A nanobody against UPF0122 protein GX717_06285

Target, UPF0122 protein GX717_06285 from Clostridiaceae bacterium: MAEAALMLDFYGALLTPRSVETMSLYYNEDLSLAEIAYHFDISRQSVHDTLKRGRRQLLDYESKLGLVAKARCRRSCIEQINSALLAGDIDQVYIHLQHMAELE

Starting nanobody, numbered sequentially along the chain: QVQLQESGGGLVQPGGSLRLSCAASGSISSINAMGWYRQTPGNQRELVATILFNGNTDYADSLKGRFTISRENAENTVYLQMNSLKPEDTAIYYCKYSAIGDRGSLYDYWGQGTQVTVSS

Computed backbone of the complex, before any changes:
Amino acid sequence: MAEAALMLDFYGALLTPRSVETMSLYYNEDLSLAEIAYHFDISRQSVHDTLKRGRRQLLDYESKLGLVAKARCRRSCIEQINSALLAGDIDQVYIHLQHMAELE
Amino acid sequence: QVQLQESGGGLVQPGGSLRLSCAASGSISSINAMGWYRQTPGNQRELVATILFNGNTDYADSLKGRFTISRENAENTVYLQMNSLKPEDTAIYYCKYSAIGDRGSLYDYWGQGTQVTVSS
């Protein structure tokens, strides 16, 4: 759920509007294939094929650009900074801040 | 669950060639990407090359023309042909498998790494 939404946030502008709408209804709004098919007046197989094609495109973009991987790494750095602050380890805070800056 | 087995690393002289292979086993998704990363001590892993299940490839700009990635889908195996090797190519090379499941989860698996050493 959070991962699909994040991928659509990063890459949705690179997909067709129908693919984004279909994937959003399925992954973000949790509609079934049947409900989406009814919404668009198309077959459930057509919805399934659109979702499959959308997943392929998202994986292709992520394999090349790695934006989701960077976002995960940034979140991990923030968690480590919080832990270092609680431990009073200021040297570790600066190390993780520098690592996070390098992800850009 | 996916397991990755790398092979083909070793010691080679400058100008030489090596062919790395990585076989994936386990619960293989039909929509997947495989690739190679490399790492030197004290540095982050850097992308070398990726290839999607449909054959689409991508390479780090600095390595174009010397390295070629390919895959055999029937064997779930990816290959990295490395030509004209230079001492700066010395690194641990890791295989990566990525997939998006039917529910939209992105998951990655890494191999154990194989050492490539280029020295006279």

All structures and effects on binding here were computed predictions, not measurements.

1. The first candidate combined Asn54→Leu in CDR2 with Arg103→Phe and Leu106→Val in CDR3. Asn54 had grazed target Arg56, while Arg103 had hydrogen-bonded to target Tyr26 and formed a salt bridge with Asp30. Leu106 had packed against target Glu62 and Val68, with backbone hydrogen bonds to Glu3 and Arg72. The variant was predicted to lose affinity and could not be placed reliably. Phenylalanine cannot form a salt bridge, but no edit could be singled out.

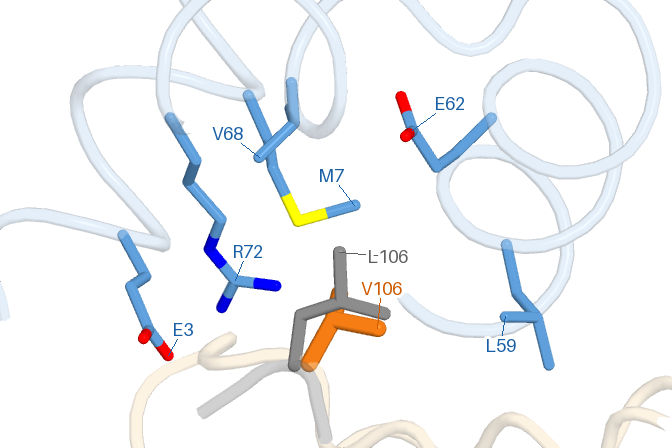
Leu106→Val overlaid on the earlier pose near target Glu62, Val68 and Arg72, with the old side chain gray, the new one orange and target residues blue. These views use one predicted model apiece and draw its polar contacts as dashes; the text goes by what most predictions agree on, which may be fewer bonds.

2. Phe53→Tyr in CDR2 came with Ala99→Leu and Gly104→Leu in CDR3. Phe53 had rested on target Arg56, Ala99 had brushed Leu59, and Gly104 had skimmed Glu3, Ala4 and Tyr27. The computed classification was affinity-reducing. No dependable pose emerged to show which larger side chain was responsible.

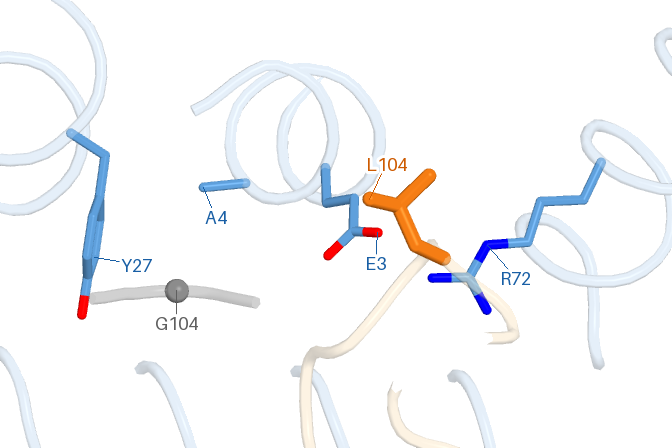
Gly104→Leu overlaid on the earlier pose near target Glu3, Ala4 and Tyr27.

3. Asp58→Ser shortened a CDR2 side chain that had leaned on target Lys64. The edit brought a decline in predicted binding and left the pose uncertain. Serine may have been too small to maintain that contact.

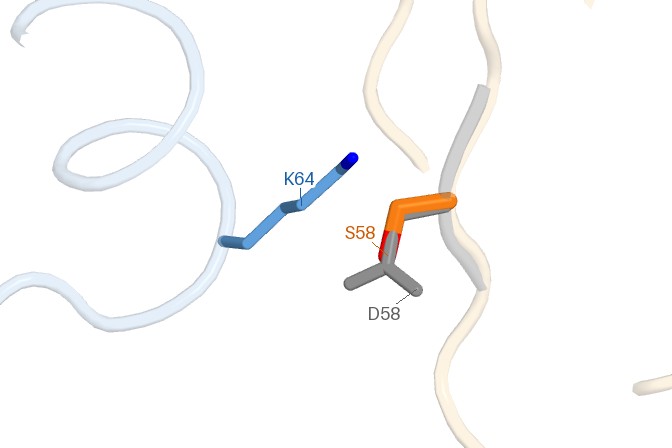
Asp58→Ser overlaid on the earlier pose beside target Lys64.

4. Ser105→Arg altered a CDR3 residue in marginal contact with target Glu3. Modelled affinity held steady. The arginine lay against target Met1 without forming a salt bridge to Glu3, apparently adding little. The starting sequence remained the working design.

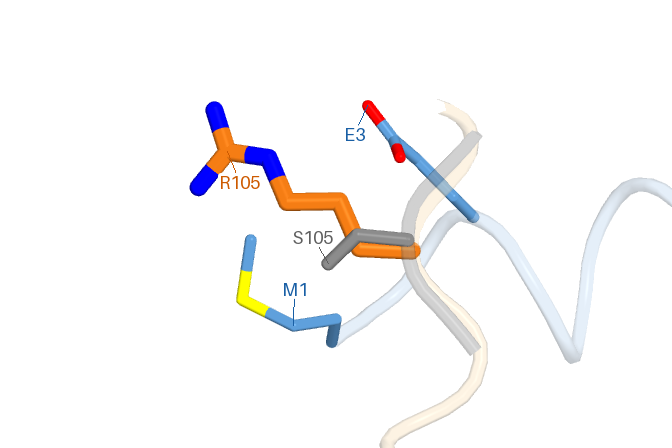
Ser105→Arg with target Met1 and Glu3.

5. Ala99→Leu, Gly101→Glu and Gly104→Asn enlarged three CDR3 residues. These had made only light contact with the target: Ala99 with Leu59, Gly101 with Arg55, and Gly104 with Glu3, Ala4 and Tyr27. The candidate was expected to lose affinity, and its placement was unresolved. It shared Ala99→Leu with candidate 2, though replacing two glycines could also have strained the loop.

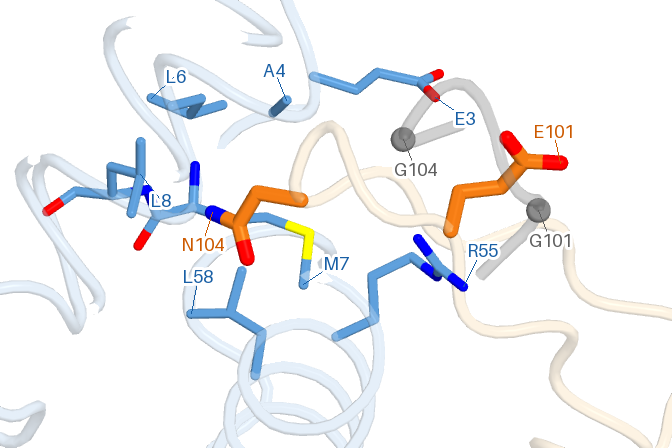
Gly104→Asn and Gly101→Glu overlaid on the earlier pose near target Ala4, Met7, Arg55 and Leu58.

6. Asn56→Phe replaced a CDR2 residue that had just reached target Asp60. The prediction classed it as affinity-reducing. With no reliable pose the cause stayed open, but a hydrophobic ring may have been a poor neighbour for that carboxylate.

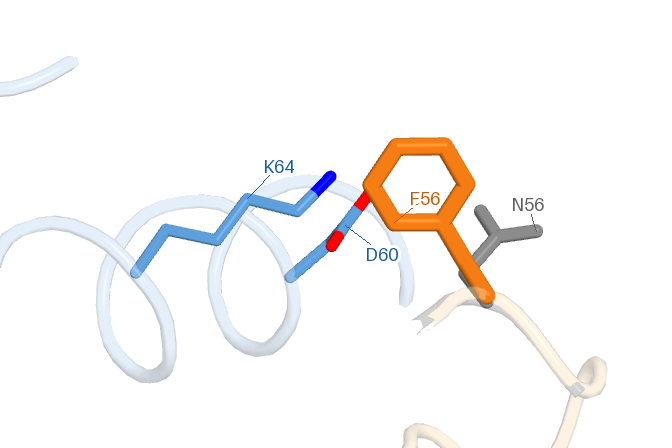
Asn56→Phe overlaid on the earlier pose near target Asp60 and Lys64.

7. Asn32→Phe in CDR1 accompanied Ser98→Asp and Leu106→Phe in CDR3. Asn32 and Ser98 had both grazed target Leu59, and Leu106 had packed against Glu62 and Val68. Together the edits lowered predicted binding and gave no trustworthy pose. A charge beside target Leu59 could have been costly, but it was not tested alone.

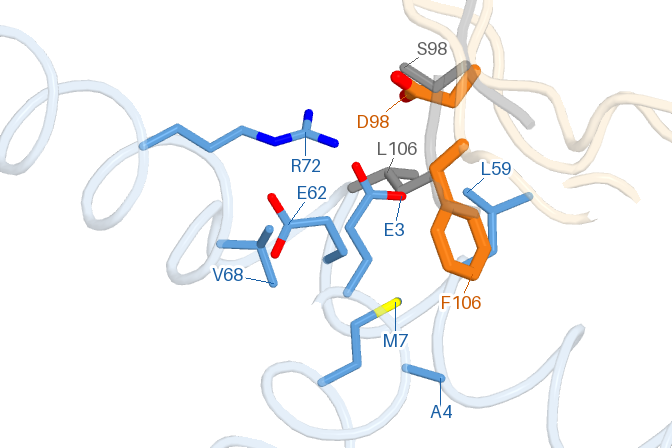
Leu106→Phe and Ser98→Asp overlaid on the earlier pose near target Met7, Leu59, Glu62 and Val68.

8. Gly104→Leu was tried alone, at the CDR3 position that had skimmed target Glu3, Ala4 and Tyr27. Modelled affinity improved, and this became the working design. The leucine nestled among target Ala4, Met7, Met23, Tyr27, Arg55 and Leu58, probably filling a largely hydrophobic pocket between helices that glycine had left empty. Binder Leu106 gained contact with target Met7, while binder Asp108 lost its salt bridge to Arg72. Candidate 2 had therefore probably suffered from its other edits.

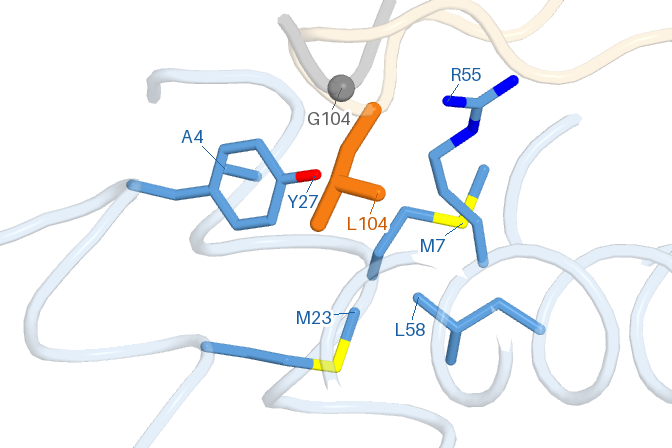
Gly104→Leu with target Ala4, Met7, Met23, Tyr27, Arg55 and Leu58.

9. Leu52→His in CDR2 was combined with Ile100→Tyr and Asp102→Trp in CDR3. Leu52 had rested on target Asp60, and Ile100 on Met7, Arg55, Leu58 and Leu59. Asp102 had begun the run with a salt bridge to target Arg55 and a backbone hydrogen bond to Tyr27. The variant was predicted to lose much affinity and had no credible placement. Two large rings may have crowded the CDR3 site, although the edits were not separated.

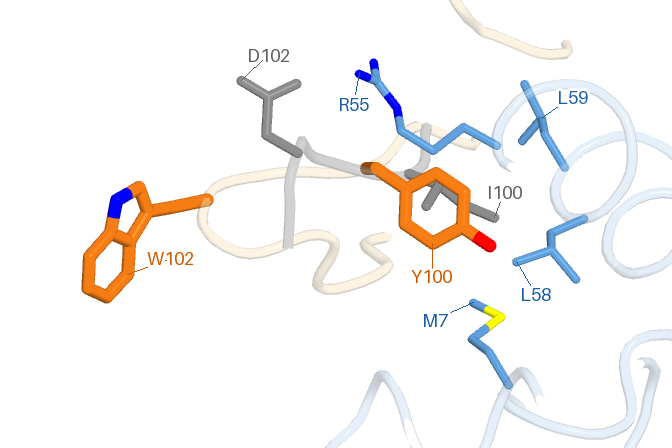
Ile100→Tyr and Asp102→Trp overlaid on the earlier pose near target Met7, Arg55, Leu58 and Leu59.

10. Ile100→Met changed only the CDR3 residue seated against target Met7, Arg55, Leu58 and Leu59. The computed call was affinity-reducing. Methionine kept the hydrophobic partners but stopped packing against Arg55, and binder Leu106 lost target Val68 and Ala69. Isoleucine's compact, branched shape seemed to seat the loop better than a flexible chain did.

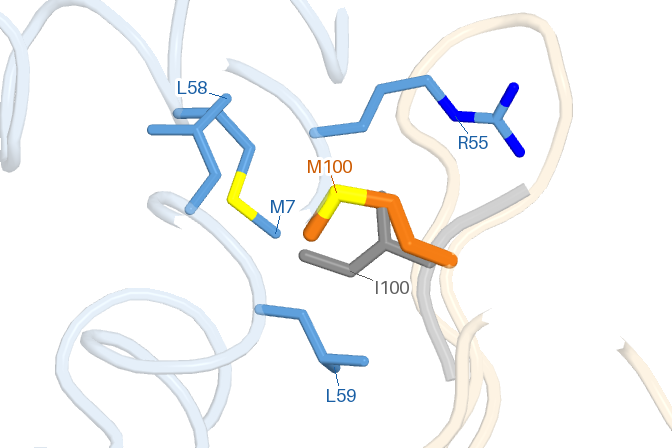
Ile100→Met with target Met7, Arg55, Leu58 and Leu59.

11. Leu104→Phe put a ring where leucine had met target Ala4, Met7, Met23, Tyr27, Arg55 and Leu58. The result was a steep decline in predicted binding, with no reliable pose. The pocket was probably too tight for a rigid aromatic side chain.

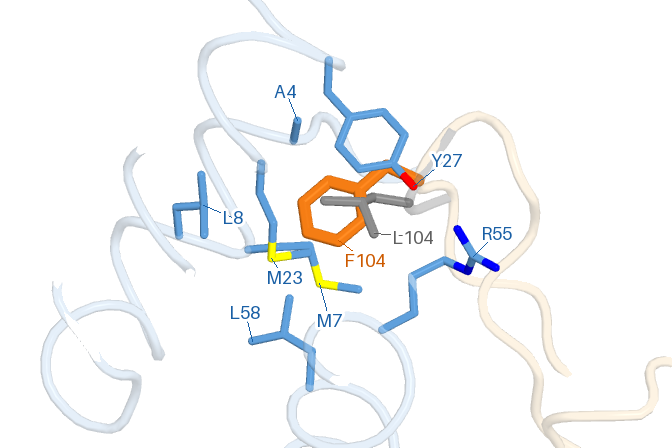
Leu104→Phe with target Ala4, Met7, Met23, Tyr27, Arg55 and Leu58.

12. Ile31→Tyr in CDR1, Asn54→Asp in CDR2 and Asp108→Glu in CDR3 were made together. In the working design, Ile31 had touched target Lys52, Asn54 had lacked a consistent partner, and Asp108 had sat near the like-charged Glu62. Modelled affinity improved greatly, making this the working design.

Tyr31 spread across target Lys52, Arg55 and Arg56, and Asp54 formed a salt bridge with Arg56. Binder Phe53 gained target Leu59, binder Leu104 lost Met7, and Glu108 stayed near Glu62. An aromatic ring and a carboxylate both plausibly suited this positively charged helix face, but neither could be credited individually.

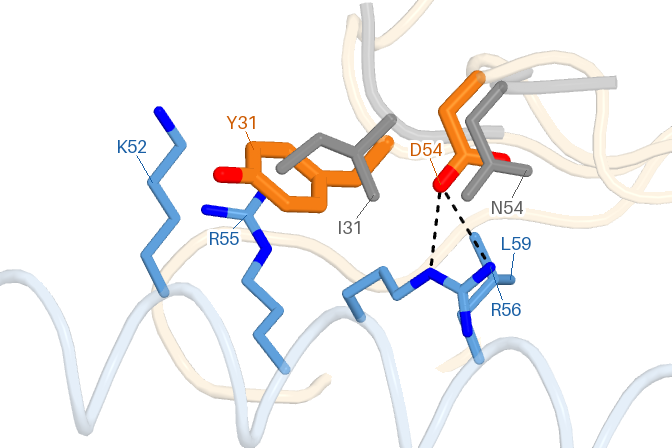
Ile31→Tyr and Asn54→Asp with target Lys52, Arg55, Arg56 and Leu59.

13. This candidate carried Tyr31→Ile, Ile100→Val and Leu106→Asn. Tyr31 had covered target Lys52, Arg55 and Arg56, and Ile100 had packed against Met7, Leu58 and Leu59. Leu106 had contacted target Met7, Glu62, Val68 and Ala69. The variant was expected to lose affinity sharply and could not be positioned with confidence. All three edits removed nonpolar surface, so the cost may have been shared.

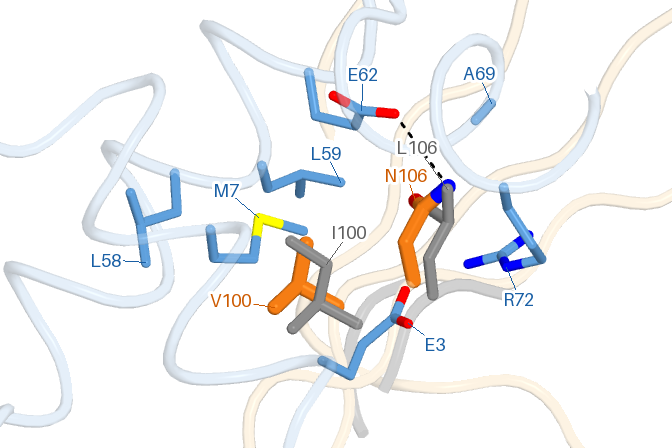
Ile100→Val and Leu106→Asn overlaid on the earlier pose near target Met7, Leu58, Leu59 and Glu62.

14. Leu106→Trp enlarged the CDR3 residue lying against target Met7, Glu62, Val68 and Ala69, with backbone hydrogen bonds to Glu3 and Arg72. It was computed to be affinity-enhancing and was carried into the working design. Tryptophan kept the Glu3 bond and packed against target Met7, Leu59, Glu62 and Ser63, giving up Val68, Ala69 and Arg72. Binder Tyr31 lost target Lys52, and binder Leu104 lost Met23. The broad indole may have covered this helical surface more effectively. The phenylalanine in candidate 7 had come with other edits, so it had not ruled out rings here.

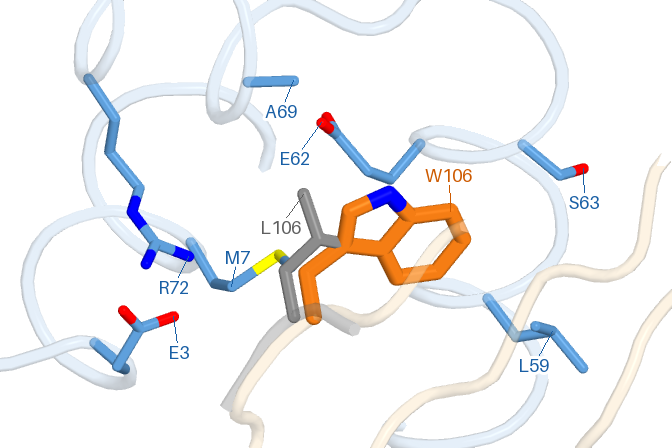
Leu106→Trp with target Glu3, Met7, Leu59, Glu62 and Ser63.

15. Ser98→Asn, Asp102→Leu and Leu104→Ile all fell in CDR3. Ser98 had brushed target Leu59 and Ser63, Asp102 had grazed Tyr27 and Arg55, and Leu104 had packed against Ala4, Tyr27, Arg55 and Leu58. The edits produced a large decline in predicted binding.

Asn98 met target Ser63, Leu102 rested on Arg55 with a backbone hydrogen bond to Tyr27, and Ile104 added Met7, which binder Ile100 lost. These contacts did not explain the drop. Removing a negative charge near target Arg55, or shifting the branch point at binder position 104, may have mattered.

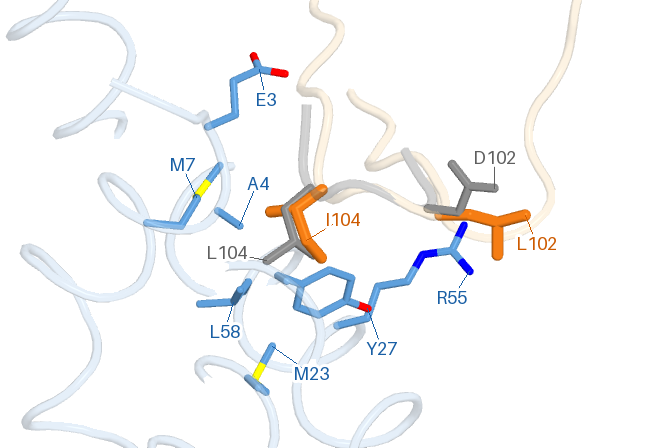
Leu104→Ile and Asp102→Leu with target Ala4, Met7, Tyr27, Arg55 and Leu58.

16. Asp58→Val replaced the CDR2 residue that by then both packed against target Lys64 and formed a salt bridge with it. Modelled affinity held steady, and the edit was not kept. Valine retained the packing without the charge. Alongside the serine result on the starting design, this suggested that contact with the lysine mattered more than the ion pair.

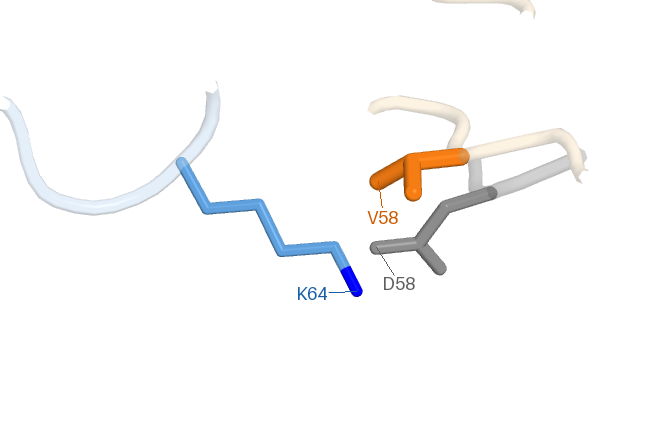
Asp58→Val with target Lys64.

17. Ser98→Asn was tried alone, where serine had lightly touched target Leu59 and Ser63. The variant was predicted to match the working design's affinity and was not adopted. Asparagine made the same faint contacts, and binder Ile100 again lost target Met7. The drop in candidate 15 thus probably involved Asp102→Leu, Leu104→Ile or both.

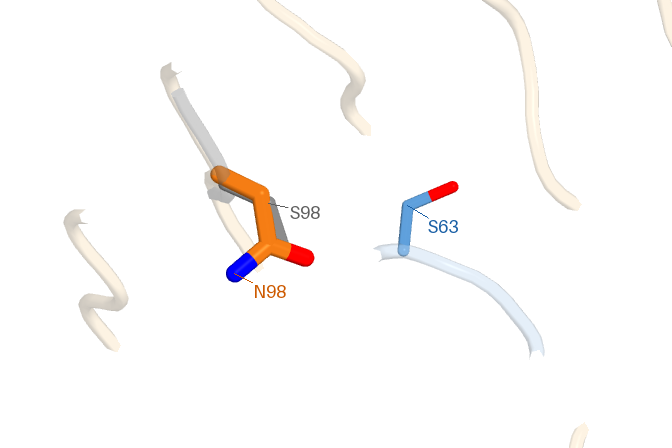
Ser98→Asn with target Ser63.

Candidate 14 was the best overall, carrying Ile31→Tyr, Asn54→Asp, Gly104→Leu, Leu106→Trp and Asp108→Glu. Its interface was modelled confidently, and it was predicted to bind far better than the start.

Final nanobody: QVQLQESGGGLVQPGGSLRLSCAASGSISSYNAMGWYRQTPGNQRELVATILFDGNTDYADSLKGRFTISRENAENTVYLQMNSLKPEDTAIYYCKYSAIGDRLSWYEYWGQGTQVTVSS

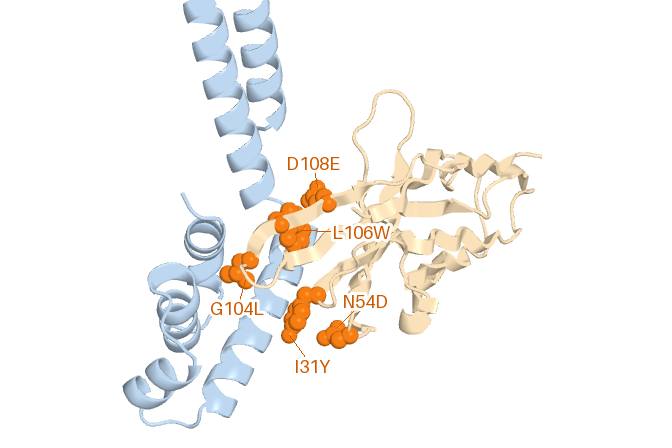
The final complex, with the target pale blue, the binder pale orange and side chains that differ from the start as orange spheres.

The predictions favored a hydrophobic CDR3 core against the target's helices: isoleucine at binder position 100 on target Met7, Leu58 and Leu59, leucine at 104 among Ala4, Tyr27, Arg55 and Leu58, and tryptophan at 106 across Met7, Leu59, Glu62 and Ser63. Shape mattered, since methionine at 100 and phenylalanine at 104 were each disfavored on their own.

Around that core, they favored a set of edits that placed binder Tyr31 on target Arg55 and Arg56 and paired binder Asp54 with Arg56. Binder Leu52 on target Asp60, Phe53 on Arg56 and Leu59, and the salt bridge from Arg103 to Asp30 remained in the final design but were never tested singly. Binder position 58 accepted aspartate or valine against target Lys64, whereas serine there and phenylalanine at binder position 56 were best avoided. Replacing binder Ala99 or Asp102 lowered predicted binding each time, though always alongside other edits.